Binder substitutions against a phage ABA sandwich domain-containing protein

The target is a phage ABA sandwich domain-containing protein.

Target sequence: MKKYNCNNTLEYVHEAARMCRAFDKCNGCDGCPLVKKSCCGIFDVTPEHIRRVQAWSDNHPEITLTGKQVEIFKALNLLGFRYIAKDSDGAVYAFTERPGKGLEAWGGNGEYFSVKVLRSEVSAAISALVNWSDEEPLCIAEALEQAEEANP

Starting minibinder: QTQTFYLKNGITATVEGLEARVIDPSAANPELTATLAYMRKDFIVVKAETSDGKKYRLDIDKKKGTADVESDDGSTVTTETYDFTLVEN

Computed backbone of the complex, before any changes:
């Protein structure tokens, strides 16, 4: 797993761009650490911006999907599912809306299903990408975008 | 305050503070091991397990007045939706 040092200018630009694409794919710029008064601050390279991008980078390691995982995620995305998350007991769910992390499970009012209903090798392939320690759910669109960048 | 959800399938879920109890009259031991897994004002997730390892996830939507009950017996996962009656003390 490559770890980036955002005090290096090229690595900062790489991670800031990756972060920007991640927000664009899932939430738009809502909640982006570099947005100021609805304007994008991506080119204002300040010590504060470096710290914010570094924090985001540390909490969002690059996602590498296998070809099988790409096909699974494309199918889920087609069906309207947008997020994957794992509960504290190891159960993995796909969600149509962004779930919130609760006491021992992810929850929310959108539709969801347990990936265990899928074939065991498919559910295992999904389960391998998420952990209860994650503070945010896995965004399917972001994972697909990163896979396209790695294999154009 | 204690909230008791009487599901139409006979399952009863009780939530008080951060604790949950689940009773399934059809189980060999009707009082299941239960935890409160997620709680917001109108949406609650309770997880439960029978003595022989059958797992439940109850997603209780107070606005809809329904609970989605996911069961997993180790081989088959099913989900069914039930109306409930809520009693508060």
């Amino acid at each position: 797993m490559k770890k980036y040092n955002c005090n290096n200018t090229l690595e900062y630009v790489h991670e800031a761009a990756r972060m920007c694409r991640a927000f664009d794919k899932c939430n738009g710029c809502d909640g982006c650490p570099l947005v100021k008064k609805s304007c994008c601050g991506i080119f204002d390279v300040t010590p504060e911006h470096i710290r914010r991008v570094q924090a985001w980078s540390d909490n969002h390691p690059e996602i590498t999907l296998t070809g099988k995982q790409v096909e699974i995620f494309k199918a889920l995305n087609l069906l309207g599912f947008r997020y994957i998350a794992k509960d504290s007991d190891g159960a993995v769910y796909a969600f149509t809306e962004r779930p919130g992390k609760g006491l021992e499970a992810w929850g929310g009012n959108g539709e969801y299903f347990s990936v265990k209903v899928l074939r065991s090798e498919v559910s295992a392939a999904i389960s391998a990408l998420v952990n209860w320690s994650d503070e945010e759910p896995l965004c399917i669109a972001e994972a697909l975008e990163q896979a396209e960048e790695a294999n154009p | 305050q204690t909230q008791t959800f009487y599901l139409k399938n006979g399952i009863t879920a009780t939530v008080e503070g951060l604790e949950a109890r689940v009773i399934d009259p059809s189980a060999a031991n009707p009082e299941l091991t239960a935890t409160l897994a997620y709680m917001r004002k109108d949406f609650i997730v309770v997880k439960a397990e029978t003595s022989d390892g059958k797992k439940y996830r109850l997603d209780i939507d107070k606005k809809k007045g329904t609970a989605d009950v996911e069961s997993d017996d180790g081989s088959t996962v099913t989900t069914e939706t039930y109306d409930f009656t809520l009693v508060e003390n």

All structures and binding outcomes here are computational predictions, not measurements.

The first mutant changed the binder with Tyr38Asn and Arg57Trp. Tyr38 had rested against the target's loop at Gly100, Lys101, Gly102 and Gly107. Arg57 had formed a salt bridge with target Asp87, lain against Tyr93 and hydrogen-bonded to the Trp106 backbone. Under these substitutions, predicted affinity went down sharply, and no reliable complex emerged. Glycines leave backbone exposed for a flat ring to cover, which asparagine probably could not do, and tryptophan lacks arginine's charge.

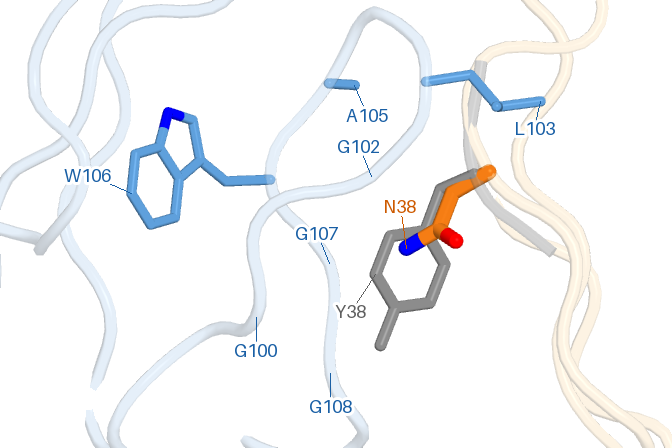
Tyr38Asn overlaid on the parent pose near target Gly100, Gly102 and Gly107, with the old side chain gray, the new one orange and the target blue. These views use one predicted model apiece and draw its polar contacts as dashes; only those that persist from model to model count as bonds in the text.

Next came Tyr38Val, Asp61Glu and Glu70Asp. Tyr38 had covered the glycine-rich loop, Asp61 had grazed target Asn109, and Glu70 had leaned on and hydrogen-bonded to target Tyr93. This mutant's predicted affinity decreased greatly. Its placement was uncertain, but valine offers little flat surface, and aspartate may have been too short to reach Tyr93.

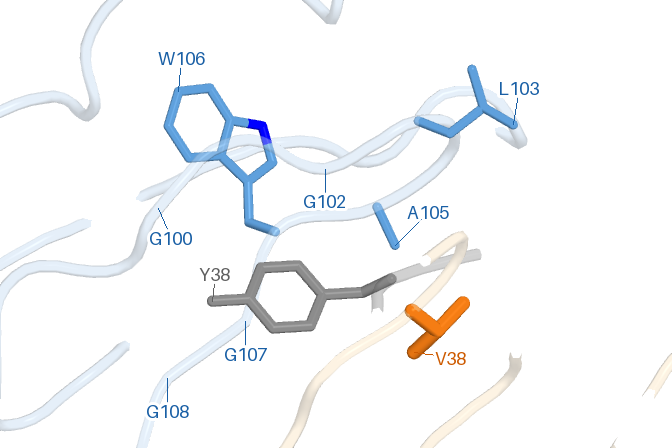
Tyr38Val beside target Gly100, Gly102 and Gly107.

Lys47Asn was paired with Val77Ile. Lys47 had formed salt bridges with target Asp87 and Asp89, while Val77 had sat against target Lys116 and Val117. The model rated this binder as likely far looser than the parent sequence, with no dependable binding mode. Losing a positive charge beside two carboxylates seems the likelier cause, though the bulkier isoleucine was not tested alone.

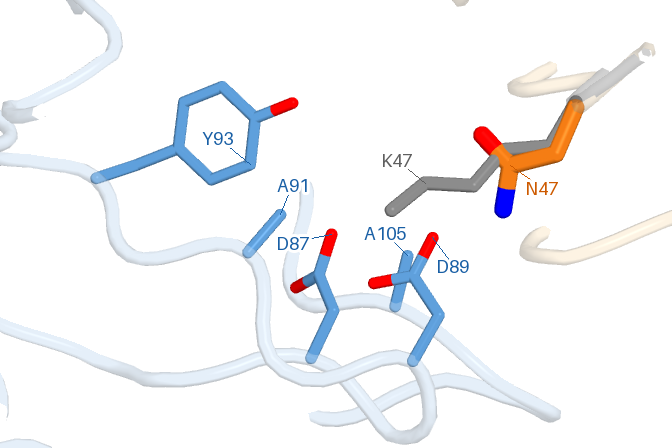
Lys47Asn overlaid on the parent pose near target Asp87 and Asp89.

Asp68Glu and Glu70Tyr replaced a residue that brushed target Tyr112 and the hydrogen-bond partner of target Tyr93. In this mutant, predicted recognition of the target was much poorer. The interface was unresolved, but a bulky ring may have been a poor stand-in for the carboxylate that met Tyr93.

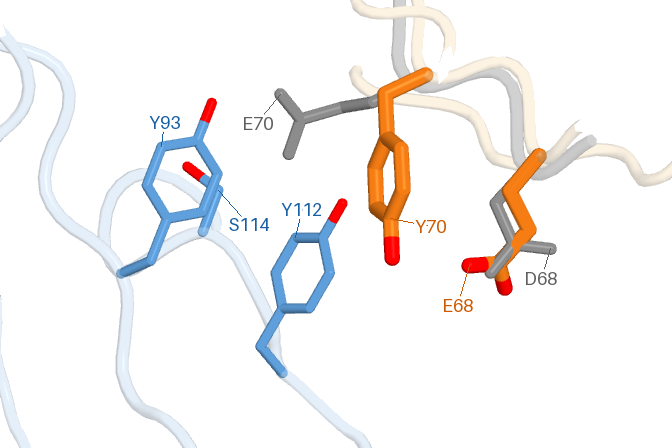
Glu70Tyr and Asp68Glu beside target Tyr93, Tyr112 and Ser114.

Phe43His, Arg57Lys and Val77Ala came together. Phe43 had touched target Gly108, Arg57 had linked target Asp87, Tyr93 and Trp106, and Val77 had met target Lys116 and Val117. With these substitutions, computed affinity went down steeply, leaving no trustworthy pose. Lysine keeps the charge but lacks arginine's flat, multi-donor guanidinium, which may have mattered, as may alanine's smaller surface.

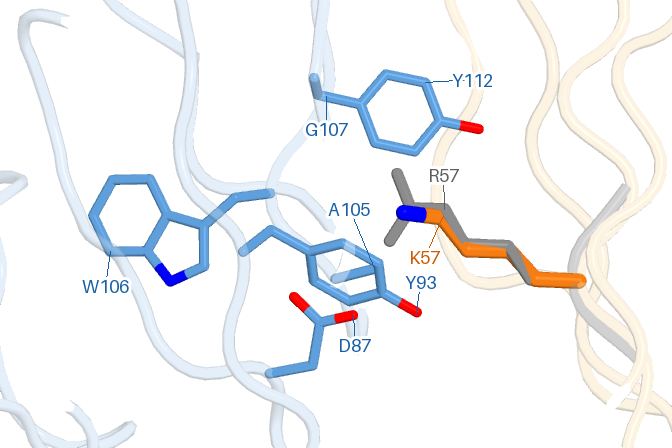
Arg57Lys overlaid on the parent pose near target Asp87, Tyr93 and Trp106.

Phe43Met and Asp61Gly altered the binder's contact with target Gly108 and its faint one with Asn109. The mutant's expected affinity decreased greatly, and it could not be placed with confidence. Those modest contacts do not explain so large a loss, though glycine may have loosened the binder's strand.

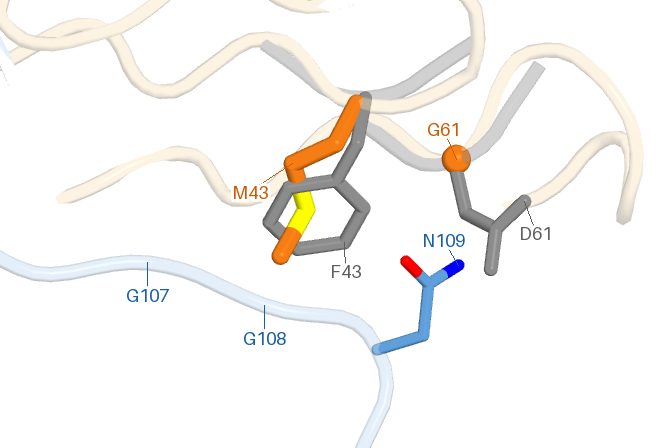
Phe43Met and Asp61Gly overlaid on the parent pose near target Gly107, Gly108 and Asn109.

Ala37Phe was combined with Asp59Met. Ala37 had made backbone-to-backbone hydrogen bonds with target Leu103, Glu104 and Ala105, and Asp59 had hydrogen-bonded to target Tyr112. The prediction was for a far looser binder than the parent sequence, without a settled pose. A large ring could have crowded the close backbone pairing, and methionine is a poor partner for a tyrosine hydroxyl.

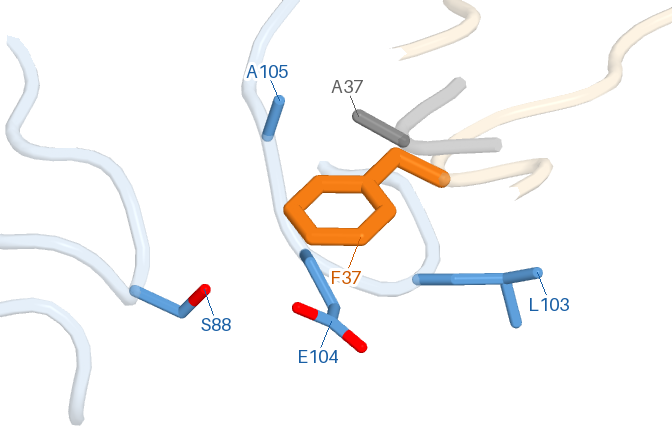
Ala37Phe beside target Leu103, Glu104 and Ala105.

Leu36Met and Glu70Pro changed the residues lying against target Leu103 and Tyr93, respectively. Modelled recognition was much poorer in this mutant, and no convincing complex formed. Proline removes the carboxylate and also a backbone hydrogen-bond donor, so it may have distorted the binder's sheet.

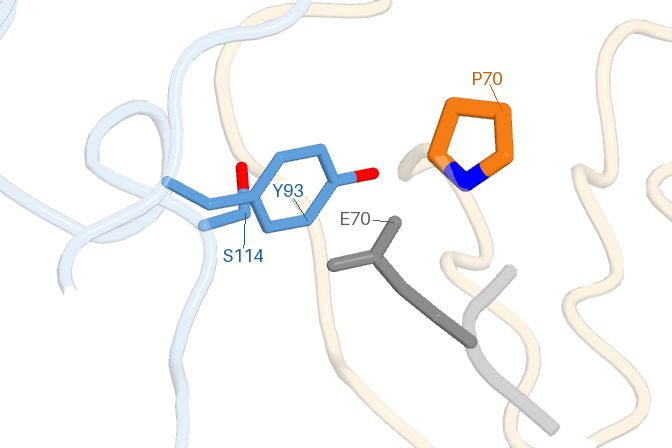
Glu70Pro overlaid on the parent pose near target Tyr93 and Ser114.

Another mutant carried Thr35Asn and Glu70Gln. Thr35 had only skimmed target Glu104, whereas Glu70 had bonded to target Tyr93. Under this pair, predicted affinity went down. Asn35 gained a hydrogen bond to Glu104, but Gln70 made only glancing contact with target Tyr93, Tyr112 and Ser114. Since glutamine is about the size of glutamate, the charged acceptor was probably what held Tyr93.

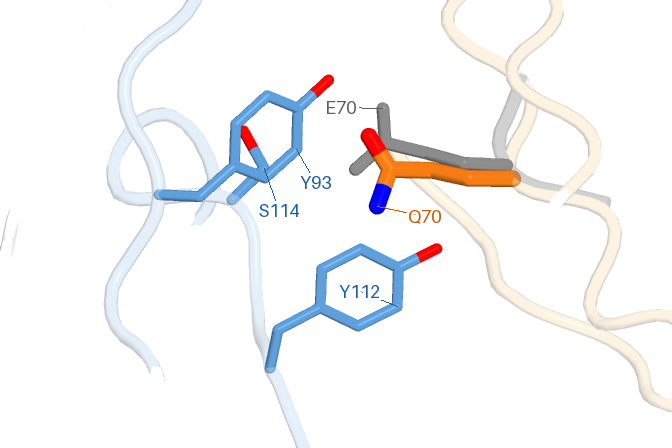
Glu70Gln beside target Tyr93, Tyr112 and Ser114.

Asp61Glu returned alongside Asp72Thr. Asp61 had grazed target Asn109, and Asp72 had formed a salt bridge with target Lys116. This mutant's predicted affinity decreased. Glu61 found no lasting partner and Thr72 hardly reached Lys116, so the missing charge pair was the likelier cause.

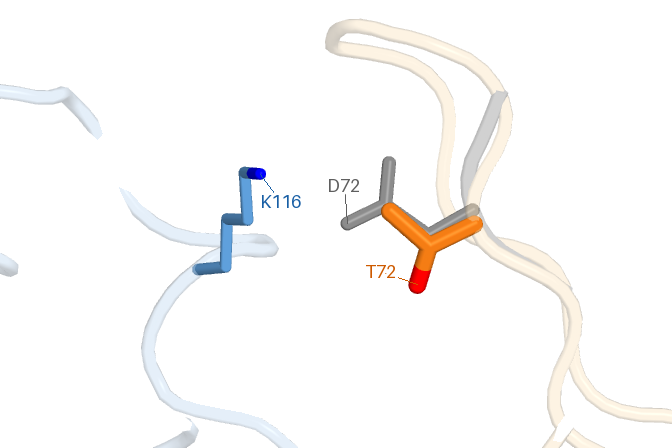
Asp72Thr beside target Lys116.

Leu36Met, Tyr38Ile and Asp59Glu altered the contacts with target Leu103, the glycine-rich loop and Tyr112, respectively. The model judged this binder likely much looser than the parent sequence and gave no reliable pose. Branched isoleucine probably could not lie flat as a ring does, and the longer glutamate may have overshot Tyr112.

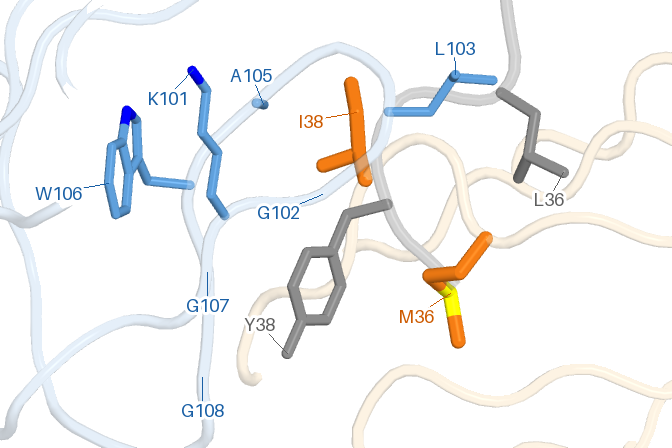
Tyr38Ile and Leu36Met beside target Gly102, Leu103 and Gly107.

Leu36Lys and Asp72Leu replaced the partners of target Leu103 and Lys116. In this mutant, predicted recognition was far poorer, with the binding mode left uncertain. Both looked like mismatches, putting a charge against a hydrophobic residue and a hydrocarbon where a salt bridge had been.

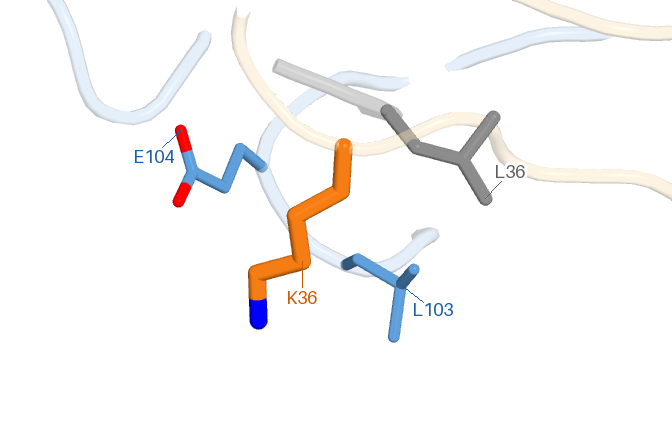
Leu36Lys overlaid on the parent pose near target Leu103 and Glu104.

Ala37Arg, Phe43Leu and Asp61Ser were tried together. Ala37 had paired with the target's backbone from Leu103 to Ala105, Phe43 had touched target Gly108, and Asp61 had brushed target Asn109. Under these substitutions, computed affinity went down heavily, and no credible complex remained. Despite the acidic target residues nearby, arginine may have been too large for position 37.

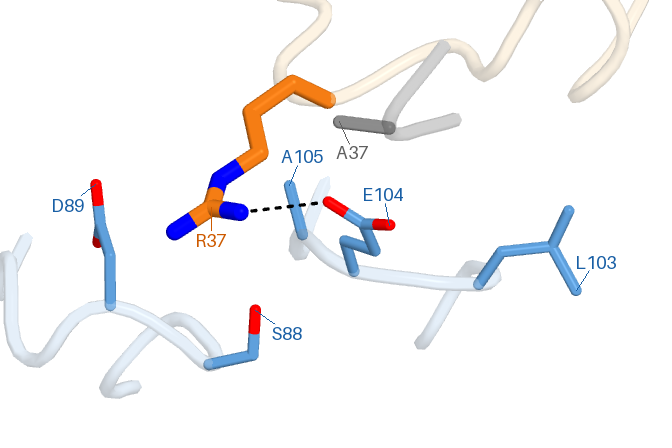
Ala37Arg beside target Asp89, Glu104 and Ala105.

Leu36Phe, Tyr38Leu and Asp61Leu changed the residues at target Leu103, the glycine-rich loop and Asn109. The mutant's modelled affinity decreased greatly, and its pose was unreliable. Leucine was another non-aromatic replacement at 38, suggesting that hydrophobicity alone was not enough, although the other substitutions could have contributed.

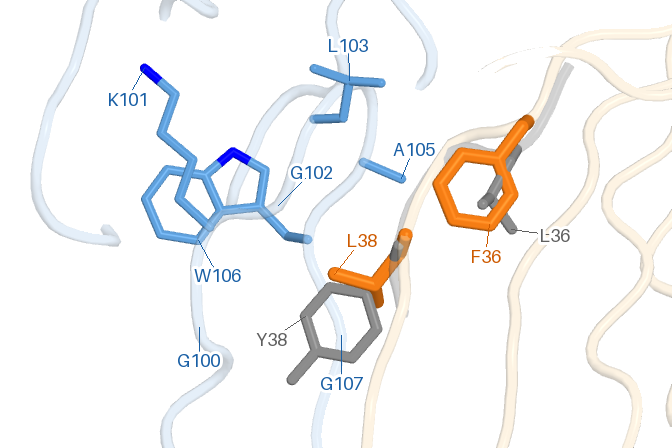
Tyr38Leu and Leu36Phe beside target Gly102, Leu103 and Gly107.

Leu36Val and Arg57Trp replaced the neighbor of target Leu103 and the arginine linking target Asp87, Tyr93 and Trp106. This binder was predicted to be far looser than the parent sequence, with no clear placement. Tryptophan again removed the salt bridge, and valine may have fallen short of Leu103.

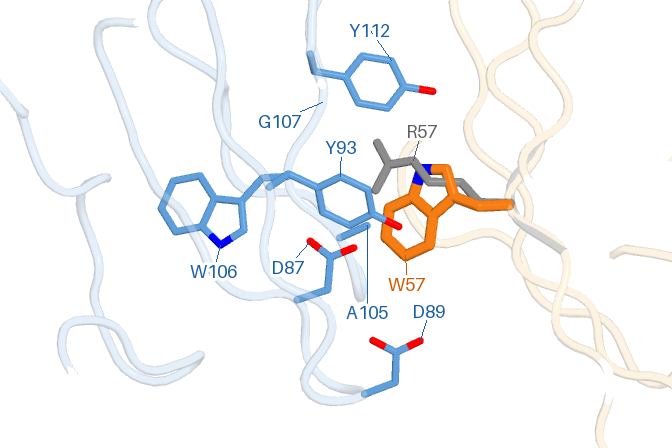
Arg57Trp overlaid on the parent pose near target Asp87, Tyr93 and Trp106.

Asn29Lys, Tyr38Phe and Glu80Arg came next. Tyr38 had covered the glycine-rich loop, while Asn29 and Glu80 had no persistent target contacts. In this mutant, predicted recognition was better, and it became the parent sequence. Phe38 kept target Gly100, Lys101, Gly102 and Gly107, suggesting that the hydroxyl was dispensable, and binder Phe43 now also touched Gly107. Lys29 and Arg80 stayed out of steady contact, though their added positive charge may have suited the target's acidic patches. No single substitution could be credited.

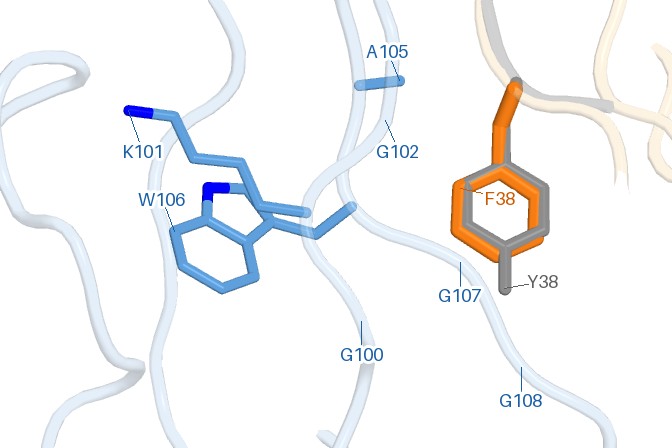
Tyr38Phe beside target Gly100, Lys101, Gly102 and Gly107.

On that background, Leu36Ile, Ala37Arg and Phe38Trp changed three consecutive residues that had held the target's loop between Gly100 and Gly107. With them, predicted affinity went down sharply, and no dependable pose was found. Arginine may again have crowded the backbone pairing, so the larger ring's own effect remained unclear.

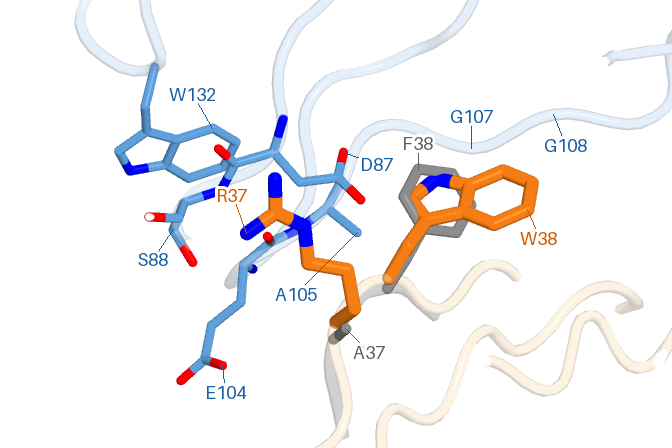
Phe38Trp and Ala37Arg overlaid on the parent pose near target Glu104, Ala105 and Gly107.

Phe43Lys was paired with Ser71Ile. Phe43 had rested on target Gly107 and Gly108, and Ser71 had no regular target contact. This mutant's predicted affinity increased, and both substitutions were kept. Lys43 hydrogen-bonded to the Gly108 backbone, plausibly because its long, flexible side chain could bring an amine to an exposed carbonyl. Elsewhere, binder Lys47 settled against target Asp87, and binder Asp68 gained a hydrogen bond to target Tyr112. Ile71 made no steady contact but might have stabilized its strand, so the credit could not be divided.

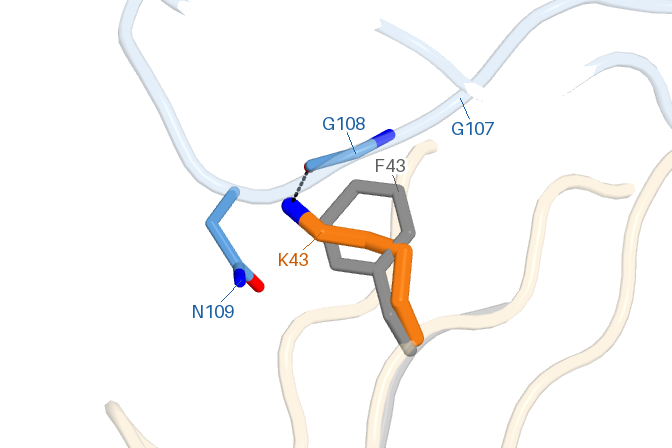
Phe43Lys beside target Gly107, Gly108 and Asn109.

That mutant was the best overall, carrying Asn29Lys, Tyr38Phe, Phe43Lys, Ser71Ile and Glu80Arg. It was predicted to bind far better than the starting design, with a confidently modelled interface.

Final sequence: QTQTFYLKNGITATVEGLEARVIDPSAAKPELTATLAFMRKDKIVVKAETSDGKKYRLDIDKKKGTADVEIDDGSTVTTRTYDFTLVEN

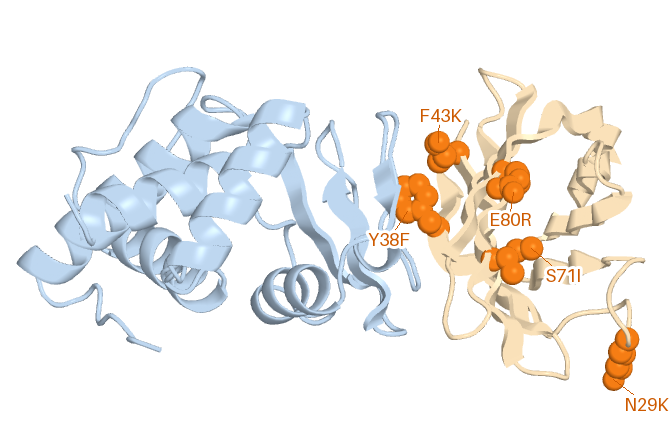
The final complex, with the target pale blue, the binder pale orange and the side chains that differ from the start as orange spheres.

Because substitutions always came in groups, the preferences at each position are inferences. Along the target's glycine-rich loop, the predictions favor leucine at binder position 36 against Leu103, a small alanine at 37 for backbone pairing, and a flat ring at 38, phenylalanine in the best design. That design also had hydrogen bonds from Thr35 to target Glu104, and from Arg40 and Lys43 to the backbones of target Lys101 and Gly108.

Across the rest of the surface, they favor matched charges and hydrogen-bond partners. Binder Lys47 and Arg57 served the target's Asp87 and Asp89 patch, Asp59 and Asp68 met target Tyr112, and Glu70 met target Tyr93. Binder Asp72 paired with target Lys116, while Val77 lay against Lys116 and Val117. The predictions argue against bulk at 37, non-aromatic residues at 38, and removing the charges at 47, 57, 70 or 72. Even conservative swaps at 57, 59 and 70 appeared only in mutants predicted to bind worse, so side-chain length and shape probably matter as well as charge.